The target is an SH3b domain-containing protein from Planktothricoides, and the sequence may be just one domain of it.

Target sequence: MLRNIFAIAISSAITTTSFGVHAQPQPDNRGNFRNVNWQSWRVVDRDPNGLNCRQGPGTNYNILRRFRFLTQIAPVSSREVKLDKDRDPWVEVIVDNNQSCFVRSHSAFILPSWDFYQQN

Starting nanobody, numbered sequentially along the chain: QVQLVESGGGLVQAGGSLRLSCAASGRTSSIDAMGWFRQAPGKEREFVAAINWSDGSTYYADSVKGRFTISRDNAKNTVYLQMNSLKPEDTAVYYCAALILRRGYLGGYYLEIYWGQGTQVTVSS

Predicted complex (target, then binder):
Amino acid sequence: MLRNIFAIAISSAITTTSFGVHAQPQPDNRGNFRNVNWQSWRVVDRDPNGLNCRQGPGTNYNILRRFRFLTQIAPVSSREVKLDKDRDPWVEVIVDNNQSCFVRSHSAFILPSWDFYQQN
Amino acid sequence: QVQLVESGGGLVQAGGSLRLSCAASGRTSSIDAMGWFRQAPGKEREFVAAINWSDGSTYYADSVKGRFTISRDNAKNTVYLQMNSLKPEDTAVYYCAALILRRGYLGGYYLEIYWGQGTQVTVSS
């Protein structure tokens, strides 16, 4: 259960001044991420065939590759979503040097992530 | 904060078996899943297996299905990987991972992943 101290601080900061708080991406009530300004994401699609990554934003584009469960992915530098013909958001993610593809920007498929490593 | 200690790695001949263990300590009550990844020299770290901590459902990479079995001991906060019919291509450092699904302050969910230091598995031909 989150403490309410941030709720009070956020109310004050939002109404009075632009104190920069880099908020974690939040899905809407249908699970869509329209803000993808986060450096690290994990595939959470449990489909054994993996998460499709396509040439463009929409299921009408060819699949370029599939990402397995818990693959780490990152948006391209623009960190913007593009809408398909049904107005559903897709995010362009880095595959390797100079290659990218689009995944559905939805909490059923991807989540923002933090990684913690042992210091020893 | 979660600490992970792997054990059970070693050298084994092809066709052999090993059992890896990973004990979690610290804030373990929030763990949602535990699992194993591996990284061979010159390759990216890849998913091997995971187990959902609440309901025990399991997930495997295609390359290990039928040969590897993930299991848990809730009382010890420990996950195991039984690796049978080992092949030289299974040679890698195996990392334990603890997965925590967190609710962000502004709503929504994000995934925290805690990594162990790894244990070497070498499968000789």

Every complex here is a computed model, and every binding outcome is a prediction rather than a measurement.

## Trial 1: position 104

Q: What happens with serine in place of Gly104, in the binder's CDR3?

A: The ranking hardly moves, so the parent sequence stays. Glycine only grazes target Gln24. Serine hydrogen-bonds to target Gln26, and binder Tyr105 gains contact with target Thr17, but these additions bring no predicted advantage.

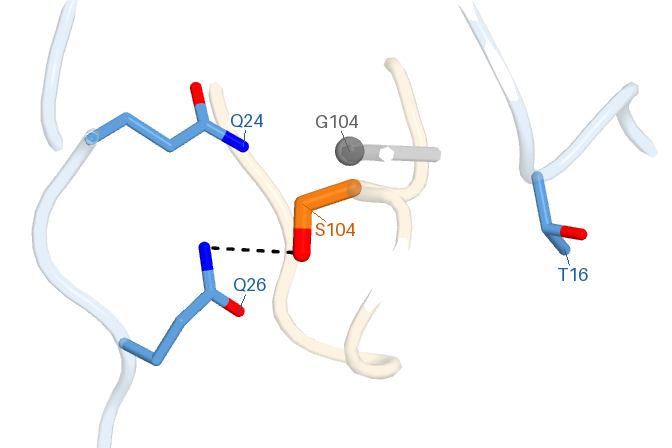
Serine in place of Gly104 near target Gln24 and Gln26, with the old side chain gray, the new one orange and target residues blue. Dashes in these pictures mark polar contacts in a single prediction; some don't hold up in repeat predictions, and the text doesn't count them.

## Trial 2: position 106

Q: How does asparagine fare in place of Leu106, also in CDR3?

A: It ranks worse and is dropped. The leucine's backbone hydrogen-bonds to target Gln26. With asparagine the binder docks differently, and the new residue lies against target Asn29 and Arg30, bonding to the Asn29 backbone. The original arrangement apparently suits this loop better.

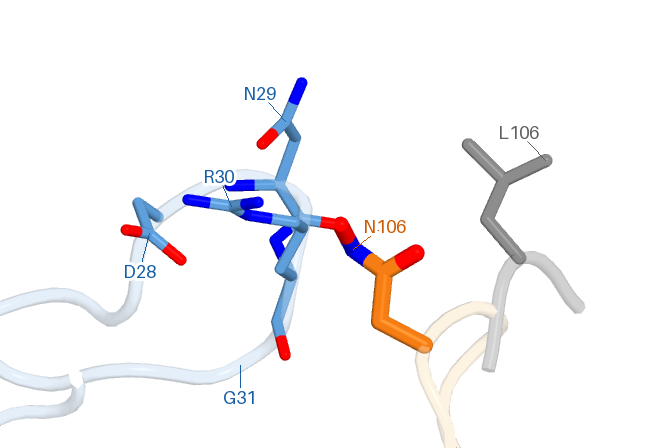
Asparagine in place of Leu106, with target Asn29 and Arg30.

## Trial 3: positions 108, 111 and 113

Q: What if CDR3 takes glutamate in place of Gly108, phenylalanine in place of Leu111 and valine in place of Ile113?

A: The predicted effect is strongly negative, and no reliable complex emerges. In the parent sequence, Gly108 brushes target Gln26 and Pro27. Binder Leu111 and Ile113 both rest on target Arg42, while their backbones pair with the target strand at Pro112, Trp114 and Phe116. Reshaping these side chains may disturb the pairing, though no single swap can be blamed.

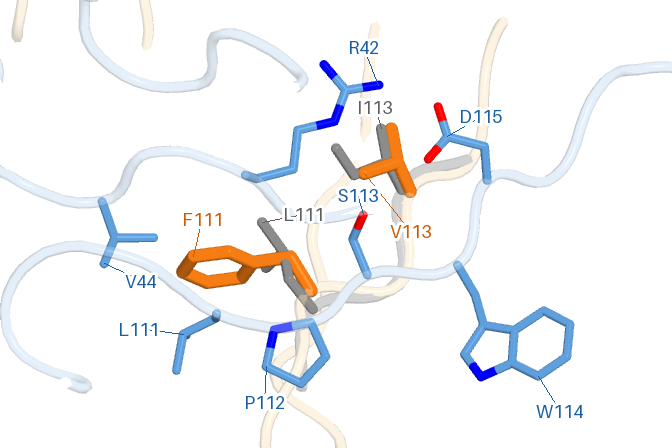
Phenylalanine in place of Leu111 and valine in place of Ile113, laid onto the earlier pose near target Arg42, Pro112 and Trp114.

## Trial 4: positions 103, 107 and 114

Q: And with valine in place of Arg103, threonine in place of Gly107 and lysine in place of Tyr114, all in CDR3?

A: This variant ranks far lower, and the model cannot place it with confidence. Binder Arg103 has no stable contact to lose, and Gly107 only skims target Gln26. Binder Tyr114, however, lies against target Phe116. Losing that aromatic contact is a plausible cause, as is losing glycine's flexibility.

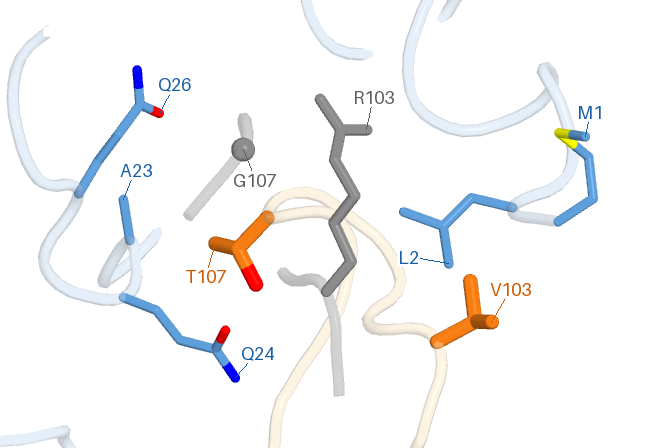
Threonine in place of Gly107 and valine in place of Arg103, laid onto the earlier pose near target Gln24 and Gln26.

## Trial 5: positions 59, 107 and 111

Q: What comes of histidine in place of Tyr59 in CDR2, with methionine in place of Gly107 and proline in place of Leu111 in CDR3?

A: The combination is computed to be unfavorable, and the parent sequence stands. In a different pose, binder position 59 leaves target Arg46 for Arg68, Phe69 and Leu70, and Met107 finds no lasting partner. Binder Pro111 touches the target's Leu111 but loses the backbone bonds to target Pro112 and Trp114. Proline has no amide hydrogen to donate, which may contribute.

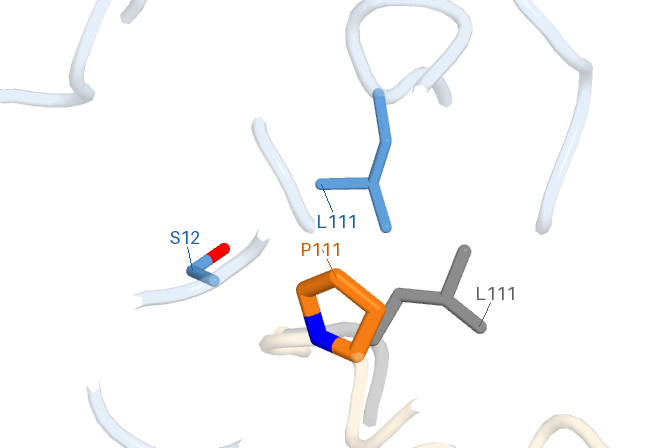
Proline in place of Leu111, with target Ser12 and Leu111.

## Trial 6: positions 52, 109 and 111

Q: How about valine in place of Asn52 in CDR2, with arginine in place of Tyr109 and alanine in place of Leu111 in CDR3?

A: The design ranks far higher, and all three swaps enter the parent sequence. Where asparagine has no steady contact, binder Val52 packs against target Arg46 and Phe69. Binder Arg109 settles on target Leu111, which tyrosine only grazes. Binder Ala111 keeps leucine's contact with target Arg42 and its backbone pairing.

The pose shifts, bringing binder Ala33 and Ala50 onto target Phe69, and framework Phe47 onto target Arg68. A nonpolar valine and a smaller residue at 111 may let the surfaces fit more closely, but the credit belongs to the set.

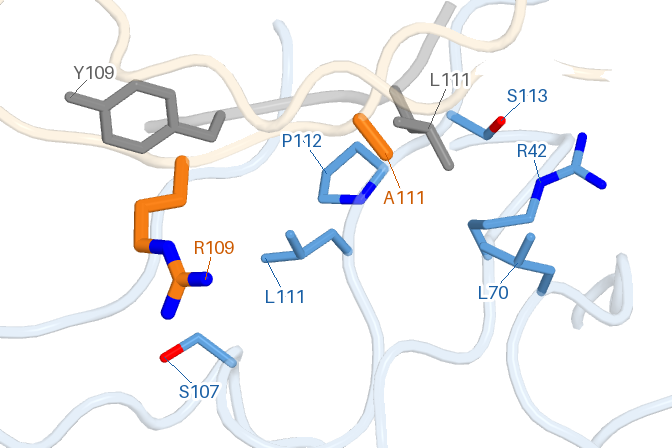
Alanine in place of Leu111 and arginine in place of Tyr109, with target Arg42, Leu111 and Pro112.

## Trial 7: position 103

Q: What does glutamate do in place of Arg103 in CDR3?

A: The predicted effect is neutral, and the swap is not kept. Binder Gly108 gains a backbone hydrogen bond to target Gln26, but neither residue at 103 steadily touches the target, which probably explains why reversing the charge matters so little.

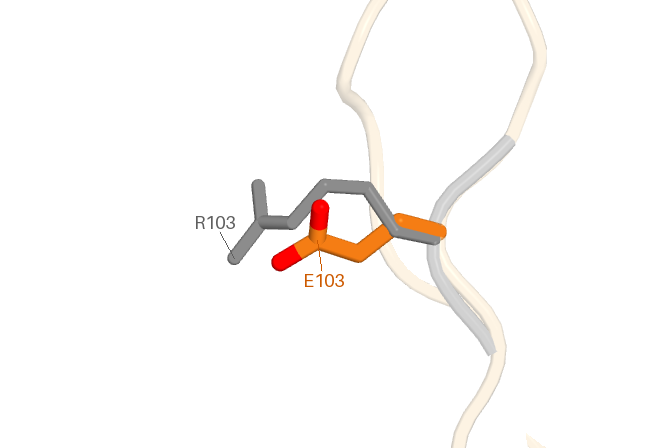
Glutamate in place of Arg103, with no target residue close enough to draw.

## Trial 8: position 114

Q: What follows from proline in place of Tyr114 in CDR3?

A: The binder is much less likely to bind, by the model, and has no dependable pose. The swap removes the ring that meets target Phe116. It also constrains the backbone between binder Ile113 and Trp115, which both pair with the target strand. Either change could be responsible.

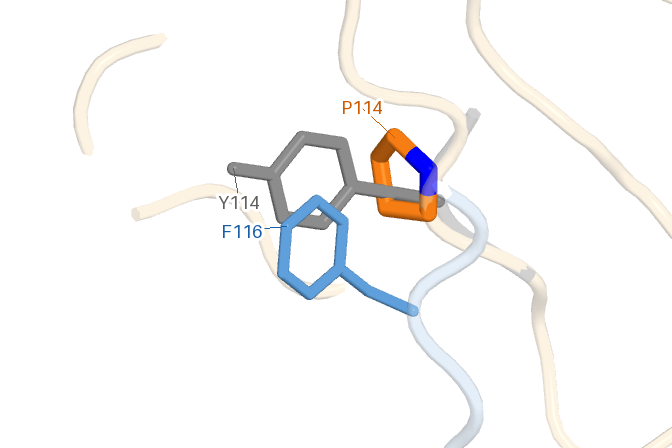
Proline in place of Tyr114, laid onto the earlier pose beside target Phe116.

## Trial 9: position 113

Q: What is the effect of phenylalanine in place of Ile113 in CDR3?

A: It is computed to be favorable, and Phe113 joins the parent sequence. Like isoleucine, it rests on target Arg42 and makes backbone bonds to target Trp114 and Phe116. The larger ring also reaches target Leu70, so added nonpolar packing is a likely reason. Elsewhere, binder Leu106 packs against target Gln26, and the Gly108 backbone bonds to that same residue.

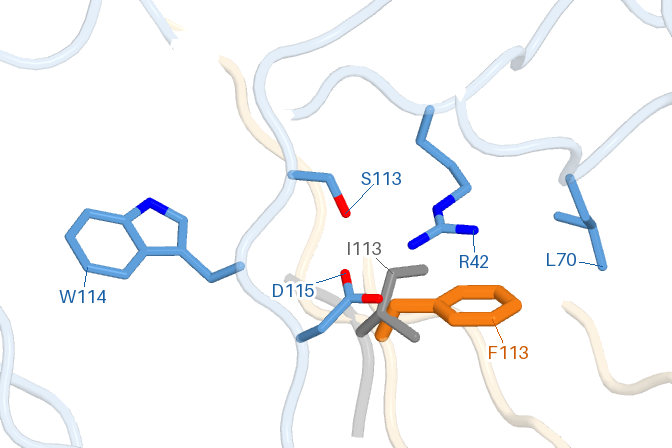
Phenylalanine in place of Ile113, with target Arg42, Leu70 and Trp114.

## Trial 10: positions 59, 110 and 114

Q: Suppose CDR2 takes isoleucine in place of Tyr59, while CDR3 takes glycine in place of Tyr110 and leucine in place of Tyr114?

A: The variant ranks far worse, with no convincing complex. In the parent sequence, Tyr59 now hydrogen-bonds to the side chain and backbone of target Arg46 and contacts Pro48 and Phe69. Binder Tyr110 lies against target Gln24, Pro112 and Trp114, and Tyr114 against target Phe116. The replacements offer neither rings nor hydroxyls, though we cannot tell which loss matters most.

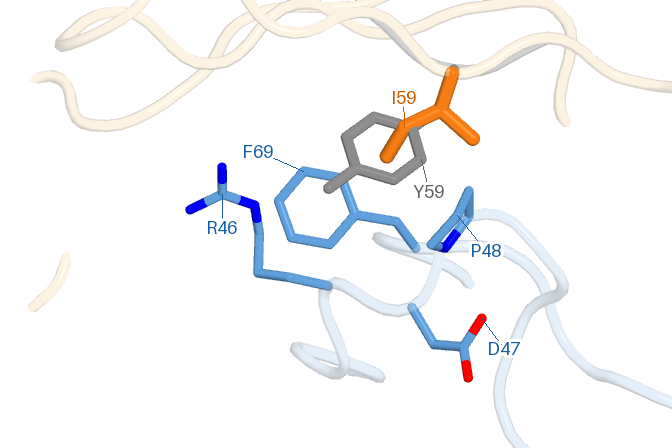
Isoleucine in place of Tyr59, laid onto the earlier pose near target Arg46, Pro48 and Phe69.

## Trial 11: positions 50, 59 and 112

Q: What about methionine in place of Ala50 and isoleucine in place of Tyr59 in CDR2, plus leucine in place of Glu112 in CDR3?

A: The predicted effect is sharply negative, and the docking is uncertain. Binder Ala50 already sits against target Phe69 and Leu70, where methionine may not fit. Isoleucine cannot make tyrosine's side-chain hydrogen bonds at target Arg46. Binder Glu112 touches target Phe116, and this trial cannot separate its role from the others.

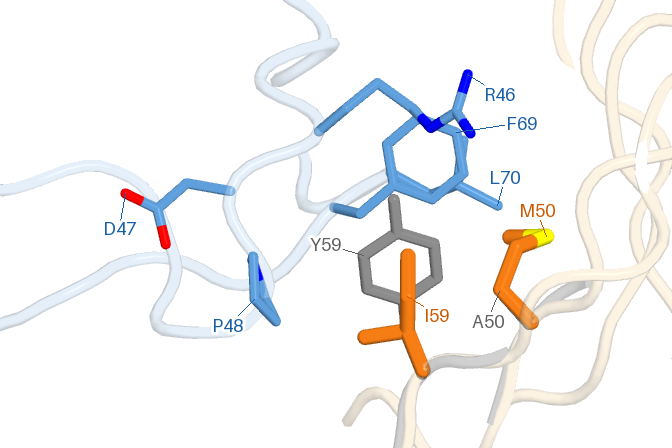
Isoleucine in place of Tyr59 and methionine in place of Ala50, laid onto the earlier pose near target Arg46, Phe69 and Leu70.

## Trial 12: positions 52, 55 and 114

Q: Where do we land with isoleucine in place of Val52 and threonine in place of Asp55 in CDR2, and valine in place of Tyr114 in CDR3?

A: The design ranks much lower, without a trustworthy pose. Isoleucine adds bulk where binder Val52 meets target Arg46 and Phe69. Threonine lacks the charge for Asp55's salt bridge to target Arg46, and valine removes the ring beside target Phe116. Every variant lacking binder Tyr114 has fared badly, which suggests it matters, although only proline is tested alone.

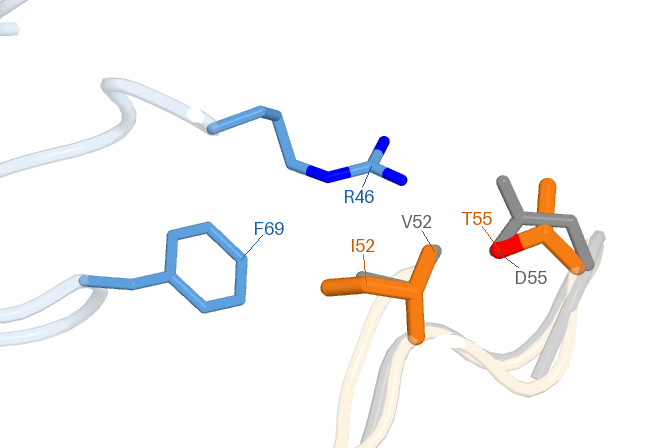
Isoleucine in place of Val52 and threonine in place of Asp55, laid onto the earlier pose near target Arg46 and Phe69.

## Trial 13: position 110

Q: How does lysine do in place of Tyr110 in CDR3?

A: It is computed to be highly unfavorable. Lysine still reaches target Gln24 and Trp114 but loses Pro112, and binder Phe37 parts from target Leu70. Aromatic rings pack well against proline, and a flexible, charged chain seems a poor substitute.

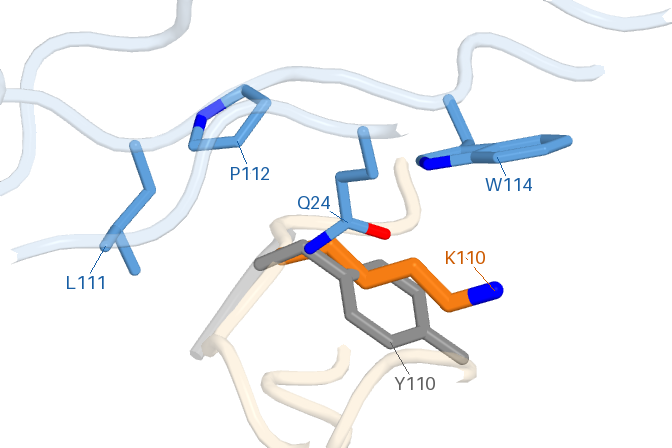
Lysine in place of Tyr110, with target Gln24, Pro112 and Trp114.

## Trial 14: position 112

Q: What changes with methionine in place of Glu112 in CDR3?

A: It ranks about level with the parent sequence, which stays. Both side chains rest on target Phe116, so this contact does not seem to need the negative charge.

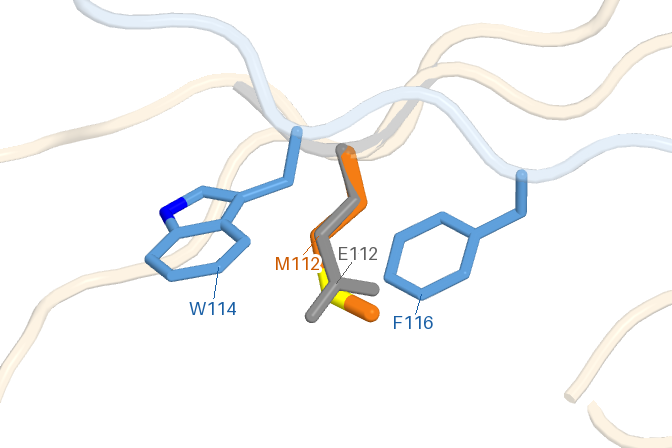
Methionine in place of Glu112, with target Trp114 and Phe116.

## Trial 15: position 101

Q: What happens with glutamate in place of Leu101 in CDR3?

A: Predicted binding is essentially unchanged, and leucine is retained. Leucine only brushes target Val44 and Leu111, whereas glutamate packs against both and forms a salt bridge with target Arg46. Binder Leu99, Arg109 and Ala111 also gain contacts. However, binder Asp55 loses its own bridge to Arg46, Phe37 loses target Leu70, and Ala50 loses target Phe69. The gains and losses appear to cancel.

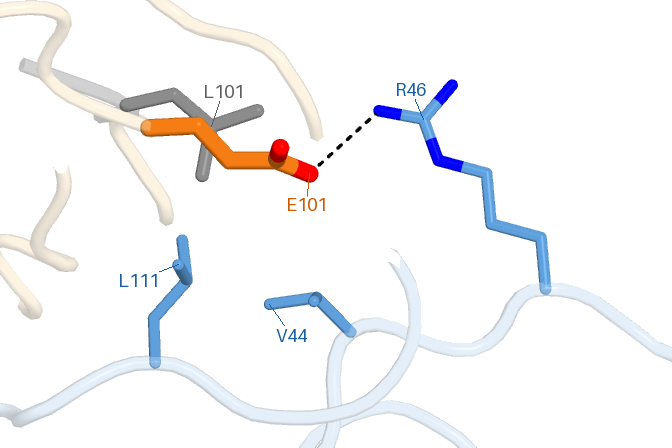
Glutamate in place of Leu101, with target Val44, Arg46 and Leu111.

## Trial 16: position 112

Q: And leucine in place of Glu112, this time alone?

A: By the model, binding is about as likely as before, so glutamate stays. Leucine touches target Trp114 as well as Phe116, and binder Phe113 gains target Asp115, without evident benefit. This tolerance points to the CDR2 swaps as the likelier trouble in trial 11.

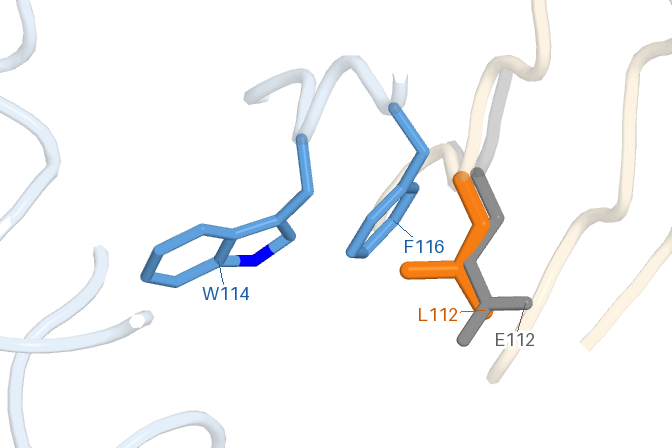
Leucine in place of Glu112, with target Trp114 and Phe116.

## Trial 17: positions 106, 110 and 111

Q: What if CDR3 takes glycine in place of Leu106, phenylalanine in place of Tyr110 and isoleucine in place of Ala111?

A: The combination ranks lower and is not adopted. Glycine gives up most of leucine's contact with target Gln26, while phenylalanine keeps tyrosine's partners. Isoleucine preserves the backbone pairing and adds contact with target Leu111.

Binder Phe113 and Trp115 gain contacts, but Ala33, Phe37 and Tyr59 lose target Phe69, Leu70 and Pro48, respectively. Bulk at 111 may loosen that neighboring patch, though the swaps are not tested separately.

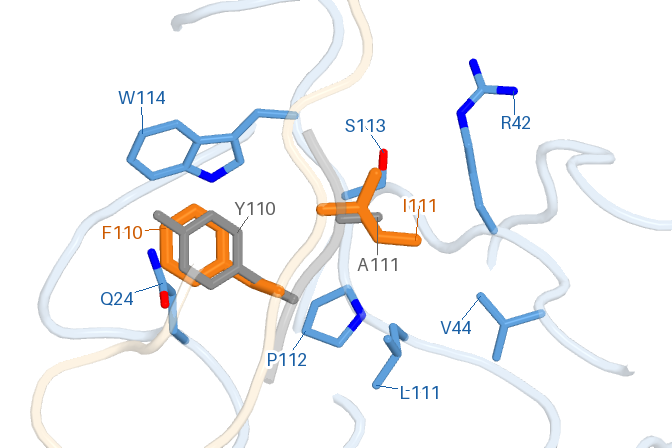
Isoleucine in place of Ala111 and phenylalanine in place of Tyr110, with target Arg42, Leu111, Pro112 and Trp114.

## The resulting design

The best design comes from trial 9 and carries Val52, Arg109, Ala111 and Phe113. It ranks far higher than the starting nanobody, and its interface is predicted with confidence.

Final sequence: QVQLVESGGGLVQAGGSLRLSCAASGRTSSIDAMGWFRQAPGKEREFVAAIVWSDGSTYYADSVKGRFTISRDNAKNTVYLQMNSLKPEDTAVYYCAALILRRGYLGGRYAEFYWGQGTQVTVSS

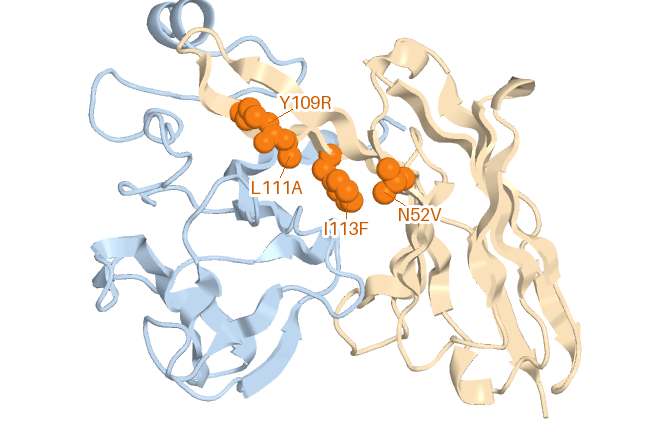
The whole final complex, with the target pale blue, the binder pale orange and the side chains that differ from the start as orange spheres.

## What this target wants

The predictions favor a binder whose residues 111, 113 and 115 pair backbone to backbone with the target strand from Pro112 to Phe116. Aromatic side chains suit this stretch: binder Tyr110 against target Pro112 and Trp114, Phe113 against target Arg42 and Leu70, and Tyr114 against target Phe116. Alanine at binder position 111 and arginine at 109 are favored as part of a set with Val52. Binder position 112 accepts glutamate, methionine or leucine.

The other main patch centers on target Arg46, Phe69 and Leu70. The best model covers its nonpolar surface with compact binder residues, Ala33, Ala50 and Val52, supported by Phe37 and Leu99. Binder Asp55, Ser57 and Tyr59 supply charge and hydrogen bonds to target Arg46.

The predictions argue against proline at binder position 114, lysine at 110 and asparagine at 106. Less directly, they discourage replacing Tyr59, enlarging Ala50, and putting proline or bulk at 111. Extra polar contacts from binder positions 101 and 104 bring no computed gain, so the strand pairing and the packing beside it come first.